Side-chain replacements in a minibinder against an Amycolatopsis carboxypeptidase regulatory-like domain-containing protein

Target sequence: MLFALEPTTPDAEILRMAGHREPAAAARGDEYTRSITFEGKNRTVVLTLTPSGEDTVRVDGWLAPPGALTVELRTGRGPLSTTSDERGRFAFDQVERGPVQLVVRDNGTTLTPSIVV

Starting binder, 94 residues: QKEIDNIINIFESIFKAFEKFIPKSDDDGPHSFENVKSILSNFRDFMVDPLERVLKKRVKDSKERKKLVKKYKRKFKKIIKDKLKKLKKKEKKQ

Co-folded model of the target and the binder:
Amino acid sequence: MLFALEPTTPDAEILRMAGHREPAAAARGDEYTRSITFEGKNRTVVLTLTPSGEDTVRVDGWLAPPGALTVELRTGRGPLSTTSDERGRFAFDQVERGPVQLVVRDNGTTLTPSIVV
Amino acid sequence: QKEIDNIINIFESIFKAFEKFIPKSDDDGPHSFENVKSILSNFRDFMVDPLERVLKKRVKDSKERKKLVKKYKRKFKKIIKDKLKKLKKKEKKQ
């Protein structure tokens, strides 16, 4: 099954955006925490996005089911990587605004759609 | 105040996503119900971080800030308790 771990395999589970919490159109999300929920058959991911600088945000994430998993955030400046903790929490600080995609790696690969932070 | 309400609303709106972790057919498993409890407890703790960041920005007095953090942590716990109670009632209604 080594070829199933190749980064180009199309067999990755792709989560769907199930919810997006943002203040109404009155705010652009620059000043408020946003949330985005992604759901698949066996996994839920919640991101909260908090402004952290003029052109950056902090991405806090939560996985269910929990576990210490490798989490990668693909950004326009390249991938960032971290490991979720035993409760399924992870974070990326100082993420530049723009399109990003989350990748969760355990036995297989789980992808989110691209979102704009 | 608006930012805190936003965080509370986020917390409440995500419970739909937890329905897939609720045991459907096997109610003999305390592990299944405890998995839901554990997941919800971990989510409560996850949401405390943005809550504290907002309170640190809005409330400079450390004593008042700690009091508010404690207040909203209890609110999160109550929300979880009420949702679990509703799930238990659904399970009983066979």
């Amino acid at each position: 099954m080594l070829f199933a771990l190749e980064p180009t395999t199309p067999d990755a589970e792709i989560l769907r955006m199930a919810g997006h919490r943002e203040p109404a159109a009155a705010a652009r999300g620059d000043e408020y925490t946003r949330s985005i929920t992604f759901e698949g058959k066996n996994r839920t991911v919640v991101l909260t996005l908090t402004p952290s600088g003029e052109d950056t945000v902090r991405v806090d994430g939560w996985l269910a089911p929990p576990g210490a998993l490798t989490v990668e955030l693909r950004t326009g400046r390249g991938p960032l990587s971290t490991t979720s903790d035993e409760r399924g929490r992870f974070a990326f600080d100082q993420v530049e605004r723009g399109p990003v995609q989350l990748v969760v790696r355990d036995n297989g690969t789980t992808l989110t759609p691209s979102i704009v932070v | 105040q608006k930012e805190i309400d936003n965080i509370i609303n986020i917390f409440e709106s995500i419970f739909k996503a937890f329905e897939k972790f609720i045991p459907k057919s096997d109610d003999d498993g305390p592990h299944s119900f405890e998995n839901v409890k554990s997941i919800l407890s971990n989510f409560r703790d996850f949401m405390v971080d943005p809550l504290e960041r907002v309170l640190k920005k809005r409330v400079k007095d450390s004593k008042e800030r700690k009091k508010l953090v404690k207040k909203y942590k209890r609110k999160f716990k109550k929300i979880i308790k009420d949702k679990l109670k509703k799930l238990k009632k659904k399970e009983k209604k066979q």

The site on this Amycolatopsis protein is a face of β-strands with adjoining loops. In the starting model, the binder's first helix runs from target Tyr32 past Val46 toward Pro65. Its second helix lies over target Trp62, near the charged Arg58, Asp60 and Arg87. All structures here come from computation, as does every gain, loss or lack of change, and none has been measured. Each round makes replacements in the binder and is compared with the reference, the best design up to that point.

Round 1. N42L is predicted to destabilize the complex. Binder Asn42, on the second helix, rests against target Arg87. Leucine is similar in size but cannot hydrogen-bond through its side chain, so it may be a poorer neighbour for arginine. The variant has no reliable pose in which to check this, and the starting design remains the reference.

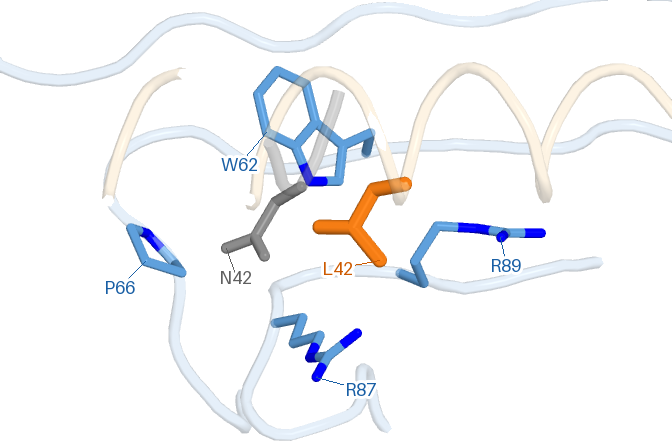
N42L near target Trp62, Pro66, Arg87 and Arg89, with the old side chain gray, the new one orange and target residues blue. In every panel, a dashed line is a polar contact in that particular model; the text follows the consensus of the predictions, so the two can differ.

Round 2. F21Y/N42S/R53K gives a far poorer predicted binder and is dropped. In the reference, binder Phe21 lies against target Thr44, Ala64 and Pro65, while binder Arg53 forms a salt bridge with target Asp60. The replacements add a hydroxyl to the ring, shorten the neighbour of target Arg87 and change the group carrying the positive charge. The variant cannot be placed with confidence, and the three effects cannot be separated.

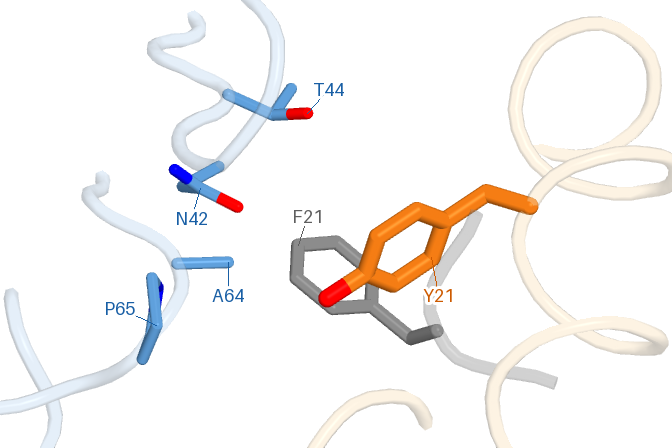
F21Y superimposed on the earlier pose, with target Asn42, Thr44, Ala64 and Pro65.

Round 3. R53D is predicted to weaken binding and is not kept. Binder Arg53 pairs with target Asp60 but also sits close to the like charge of target Arg58, so either sign might seem workable. No dependable pose emerges, but the result suggests that the salt bridge is worth more than the repulsion costs. Aspartate may also be too short to reach target Arg58.

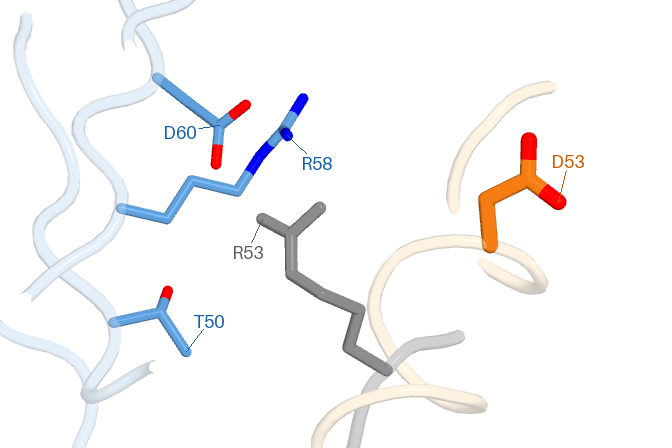
R53D overlaid on the earlier pose, beside target Thr50, Arg58 and Asp60.

Round 4. With F18L, the modelled interface improves, and this design becomes the reference. Binder position 18, on the first helix, leans on target Trp62 both before and after, while binder Phe46 loses its contact with target Arg89. The contacts do not explain the gain. One possibility is that the smaller leucine fits more easily beside the bulky indole.

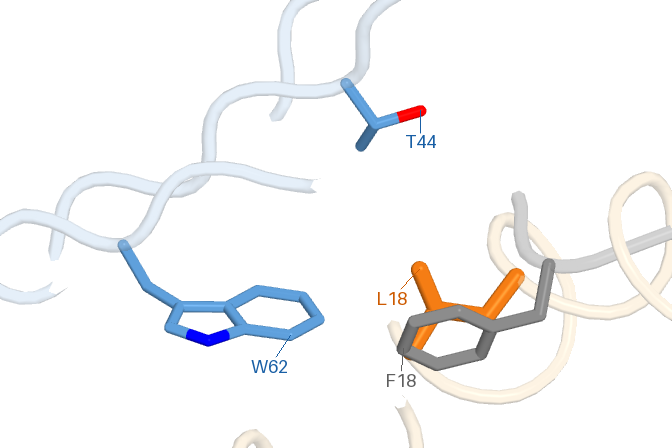
F18L with target Thr44 and Trp62.

Round 5. E3A/K20E/F21Y is a poorer predicted binder, so the reference stands. Binder Lys20 has a salt bridge to target Glu39 and hydrogen bonds to target Thr44 and the Gly40 backbone. A glutamate there would face another acid, a plausible penalty. However, binder Glu3, which lies on target Tyr32, is shortened too, and the ring at 21 changes. The new pose is too uncertain to settle the cause.

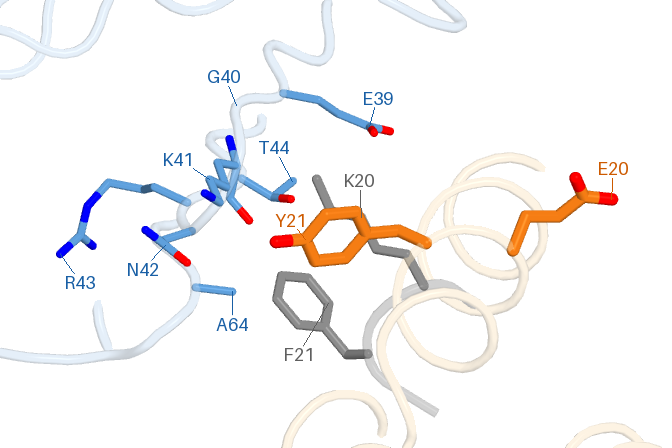
F21Y and K20E laid onto the earlier pose, alongside target Glu39 through Thr44 and Ala64.

Round 6. The modelled interface deteriorates sharply with N6S/S13N/R53K, which is discarded. Binder Asn6 contacts target Tyr32 and hydrogen-bonds to the Thr33 backbone, whereas binder Ser13 has no regular partner. Serine at 6 may fall short of that backbone, and lysine at 53 offers target Asp60 fewer hydrogen-bonding options than arginine. Without a trustworthy pose, both explanations are conjecture.

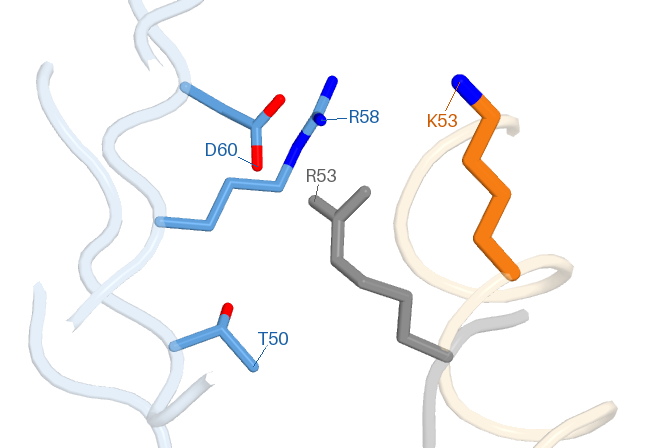
R53K superimposed on the earlier pose, near target Thr50, Arg58 and Asp60.

Round 7. E3D/N9R/I14L is predicted to destabilize the complex and is set aside. Binder Asp3 still meets target Tyr32, and Leu14 adds target Trp62 to the existing Val46 contact. Binder Arg9 loses the contact that asparagine made with target Arg21, perhaps through charge repulsion. Elsewhere, some packing is gained, but binder Asn6 loses its bond to the target Thr33 backbone and binder Phe46 leaves target Thr48. The added hydrophobic contacts apparently do not compensate.

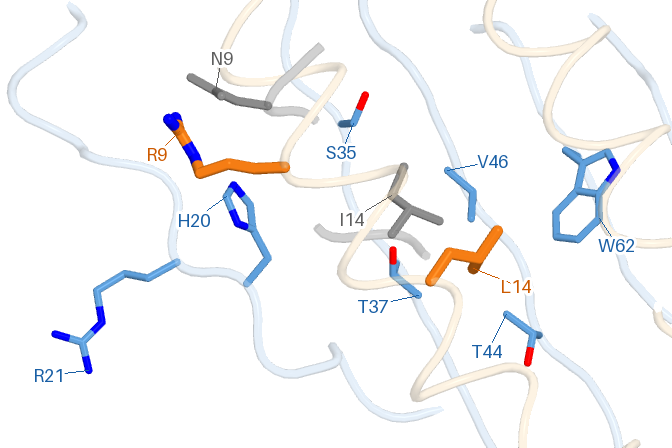
I14L and N9R with target residues including Arg21, Thr37, Val46 and Trp62.

Round 8. I14F/L18V/F46L is predicted to weaken binding greatly and goes no further. All three replacements alter the hydrophobic centre of the interface. In the reference, binder Ile14 sits on target Val46, binder Leu18 on target Trp62, and binder Phe46 spans target Val46, Thr48, Asp60, Gly61 and Trp62. No convincing pose is found. Since the new residues are all nonpolar, shape probably matters here, although no single replacement can be blamed.

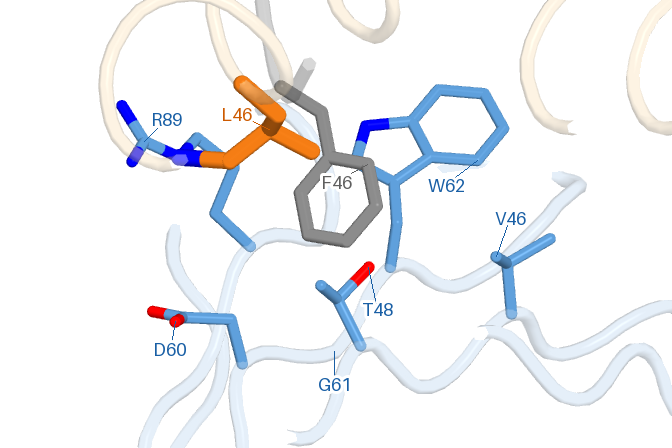
F46L over target Val46, Thr48, Asp60, Gly61, Trp62 and Arg89.

Round 9. K20S/N42D/D49E leaves predicted binding about the same, and the reference is unchanged. Binder Ser20 only grazes target Glu39, giving up the lysine's salt bridge and hydrogen bonds. Binder Asp42 forms a salt bridge with target Arg87 where asparagine made a hydrogen bond. Binder Glu49, like the aspartate before it, pairs with target Arg89 while lying near Asp60. The gain at 42 may offset the loss at 20.

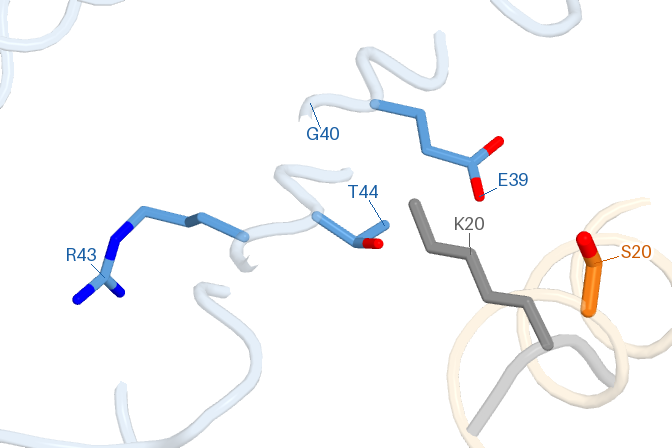
K20S beside target Glu39, Gly40, Arg43 and Thr44.

Round 10. A17V/P50M/V54N is predicted to strengthen binding and becomes the new reference. Binder Ala17 and Pro50 hardly reach the target, but Val17 now rests on target Ala18 and Thr37, and Met50 on target Thr48. Binder Asn54 has no lasting contact. Larger nonpolar side chains plausibly fill gaps, and removing proline may favor the second helix, though no replacement is tested alone. Binder Glu3 also gains hydrogen bonds to target Thr33, while binder Lys20 loses those to target Gly40 and Thr44.

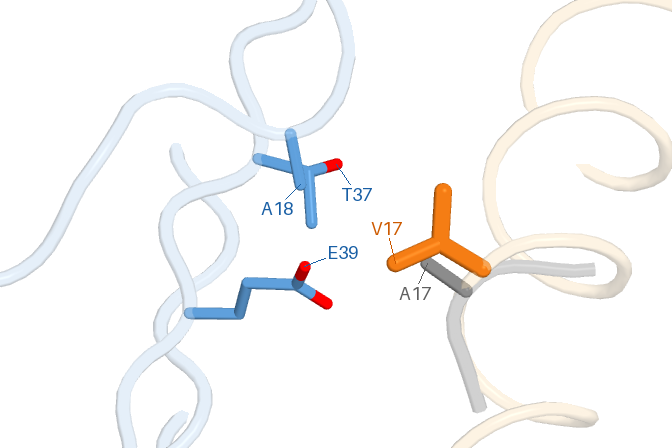
A17V with target Ala18, Thr37 and Glu39.

Round 11. F21W/N42L/D61S makes essentially no difference to the predicted stability of the complex and is not adopted. Binder Phe21 only brushes target Glu39 and Thr44, whereas Trp21 covers target Arg43, Ala64 and Pro65 and hydrogen-bonds to Thr44. Binder Leu42 gives up a hydrogen bond to target Arg87 but lies against Trp62, Pro66 and Arg87. Binder loop position 61 stays clear of the target. Given round 1, a cost at 42 could be masking a benefit at 21.

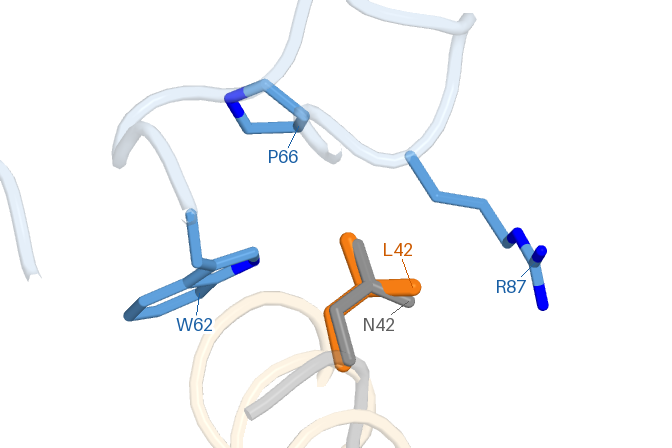
N42L among target Trp62, Pro66 and Arg87.

Round 12. The modelled interface deteriorates with S25Q/I39T/K83I, and the reference holds. Binder Gln25, in a loop, just reaches target Pro65, and position 83 on the third helix makes no steady contact with either side chain. Binder Thr39 still touches target Trp62, but offers less nonpolar surface than isoleucine and brings a hydroxyl near the ring. That is a plausible cost, although several other contacts also rearrange.

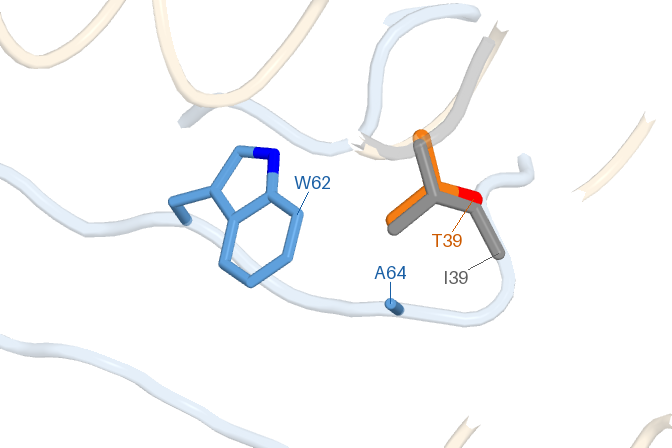
I39T next to target Trp62 and Ala64.

Round 13. M50N/R53D/R58K yields a poorer predicted binder and is left behind. Binder Asn50 stays on target Thr48 and adds a hydrogen bond to it. The binder's own position 58 loses only a faint contact with target Glu31. Binder Asp53 gives up the salt bridge to target Asp60 without finding another partner, which agrees with round 3 and probably contributes to the loss.

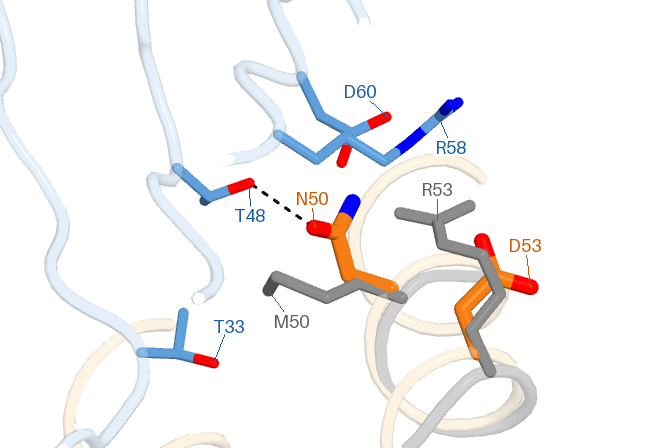
M50N and R53D with target Thr33, Thr48, Arg58 and Asp60.

Round 14. I7L has no appreciable effect on predicted binding and is not retained. Binder Leu7 reaches target Thr33, where isoleucine had no steady contact. Binder Met50 also gains target Asp60, but binder Val17 slips off target Thr37. These small exchanges seem to cancel.

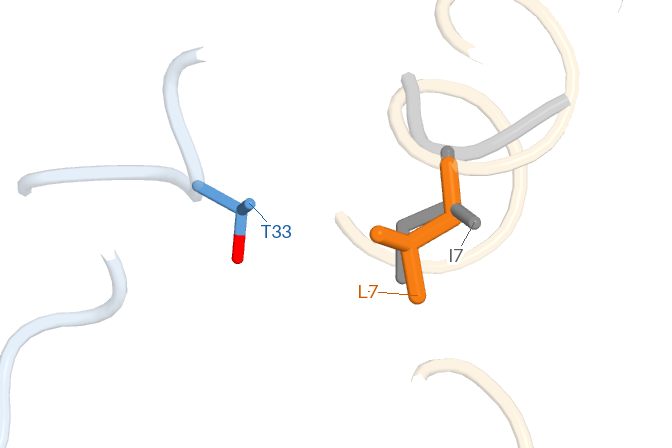
I7L beside target Thr33.

Round 15. E3Q is predicted to destabilize the complex, so binder Glu3 stays. The glutamate lies on target Tyr32 and hydrogen-bonds to both the side chain and backbone of Thr33. Glutamine keeps the Tyr32 contact but bonds to the target Glu31 backbone instead. In this pose, the carboxylate appears to be a better acceptor for that loop than the neutral amide.

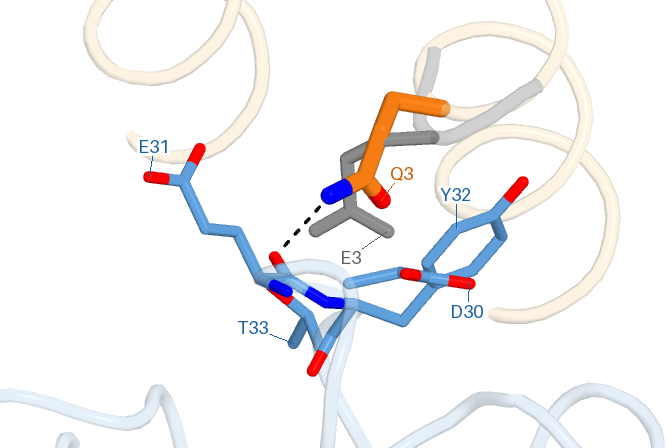
E3Q along target Asp30, Glu31, Tyr32 and Thr33.

Round 16. N6S/R53K/R58N is predicted to weaken binding and is not carried forward. Binder Ser6 loses the asparagine's contacts with target Pro23, Tyr32 and the Thr33 backbone, and merely skims Arg21. Binder Lys53 preserves the salt bridge with target Asp60, and binder Asn58 has no partner. The pose shifts, with the second helix gaining contacts as the start of the first loses them. Loosening around position 6 is a likely contributor, though it is not isolated.

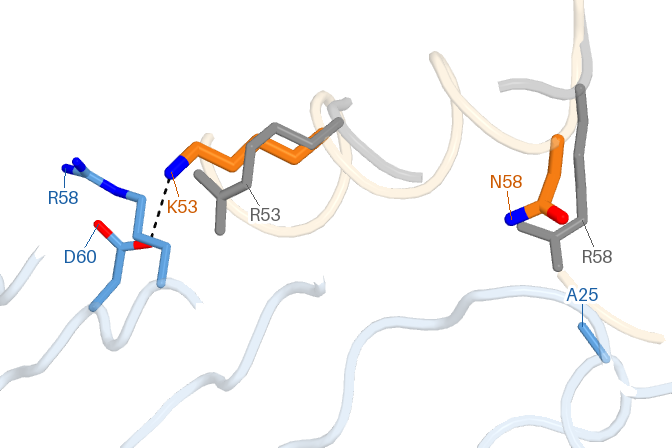
R53K and R58N near target Ala25, Arg58 and Asp60, with the old binder laid onto the new pose.

Round 17. K2P/I10Q/F21W is a better predicted binder and takes over as the reference. The pose shifts, and binder positions 2 and 3 let go of the target's Tyr32–Thr33 loop. Binder Gln10 trades the isoleucine's packing for hydrogen bonds to target Ser35 and Thr37, whose hydroxyls suit an amide. Binder Trp21 spreads over target Lys41 through Thr44, Ala64 and Pro65, and bonds to the Lys41 backbone. Binder Ile14, Val17 and Ile39 gain target Trp62, Thr44 and Ala64, respectively. The large indole may anchor this arrangement, but F21W also appears in the neutral round 11, so the credit belongs to the combination.

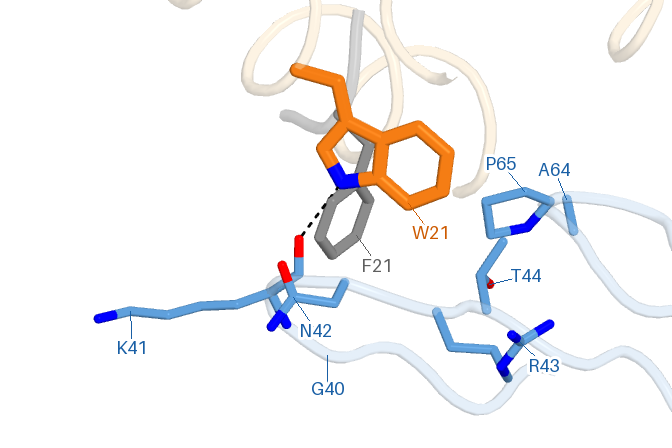
F21W with target Gly40 through Thr44, Ala64 and Pro65, the old binder overlaid on the new pose.

Round 18. With I14V/W21Y/D45S, the modelled interface deteriorates and the reference is kept. The shorter binder Val14 makes only glancing contact with target Val46 and Trp62. Binder Tyr21 retains target Ala64 and Pro65 and bonds to the Ala64 backbone, but no longer covers Lys41 through Thr44. Binder Ser45 gains a hydrogen bond to target Arg87. The lost packing at 14 and 21 probably outweighs the new polar contacts.

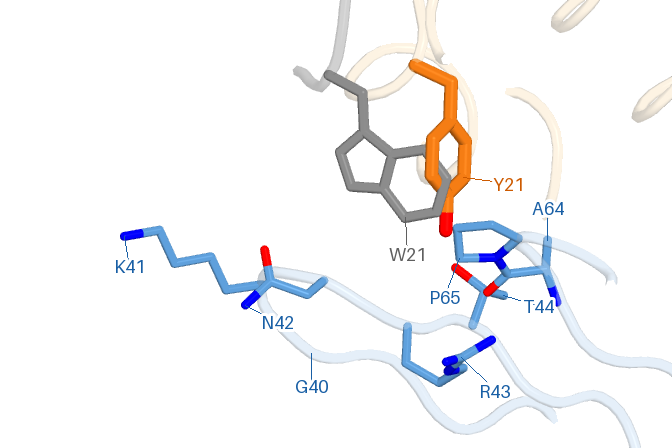
W21Y with target Gly40 through Thr44, Ala64 and Pro65.

The best design overall comes from round 17 and carries K2P/I10Q/A17V/F18L/F21W/P50M/V54N. It is a far better predicted binder than the start, and its interface is modelled with confidence.

Final sequence: QPEIDNIINQFESIFKVLEKWIPKSDDDGPHSFENVKSILSNFRDFMVDMLERNLKKRVKDSKERKKLVKKYKRKFKKIIKDKLKKLKKKEKKQ

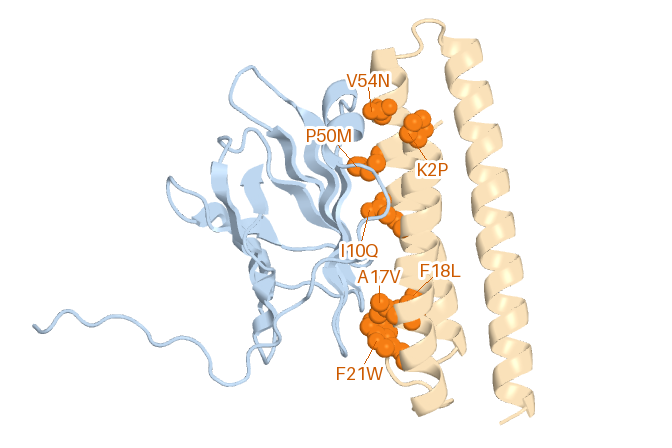
The whole final complex, with the target pale blue, the binder pale orange and side chains that differ from the start as orange spheres.

The predictions favor a closely fitted nonpolar centre over target Val46 and Trp62, formed by binder Ile14, Ile39, Phe43 and Phe46. Leucine is preferred to phenylalanine at binder position 18, the only gain traced to a single replacement. Around this centre, the favored combinations place binder Trp21 across the target's Lys41–Thr44 and Ala64–Pro65 stretches, Gln10 by target Ser35 and Thr37, Val17 by target Glu39 and Thr44, and Met50 on target Thr48. At the charged edge, they favor binder Arg53 for target Asp60, an acid at 49 for target Arg89, and asparagine or possibly aspartate at 42 for target Arg87.

The clearest things to avoid are an acid at binder position 53 and leucine alone at 42. While the first helix rests on the target's Tyr32–Thr33 loop, the predictions also favor keeping binder Glu3 and, less certainly, Asn6. Tyrosine at 21, lysine at 53, threonine at 39 and the replacements tried at 14 and 46 occur only in poorer predicted binders, but always with other changes, so the case against each is tentative.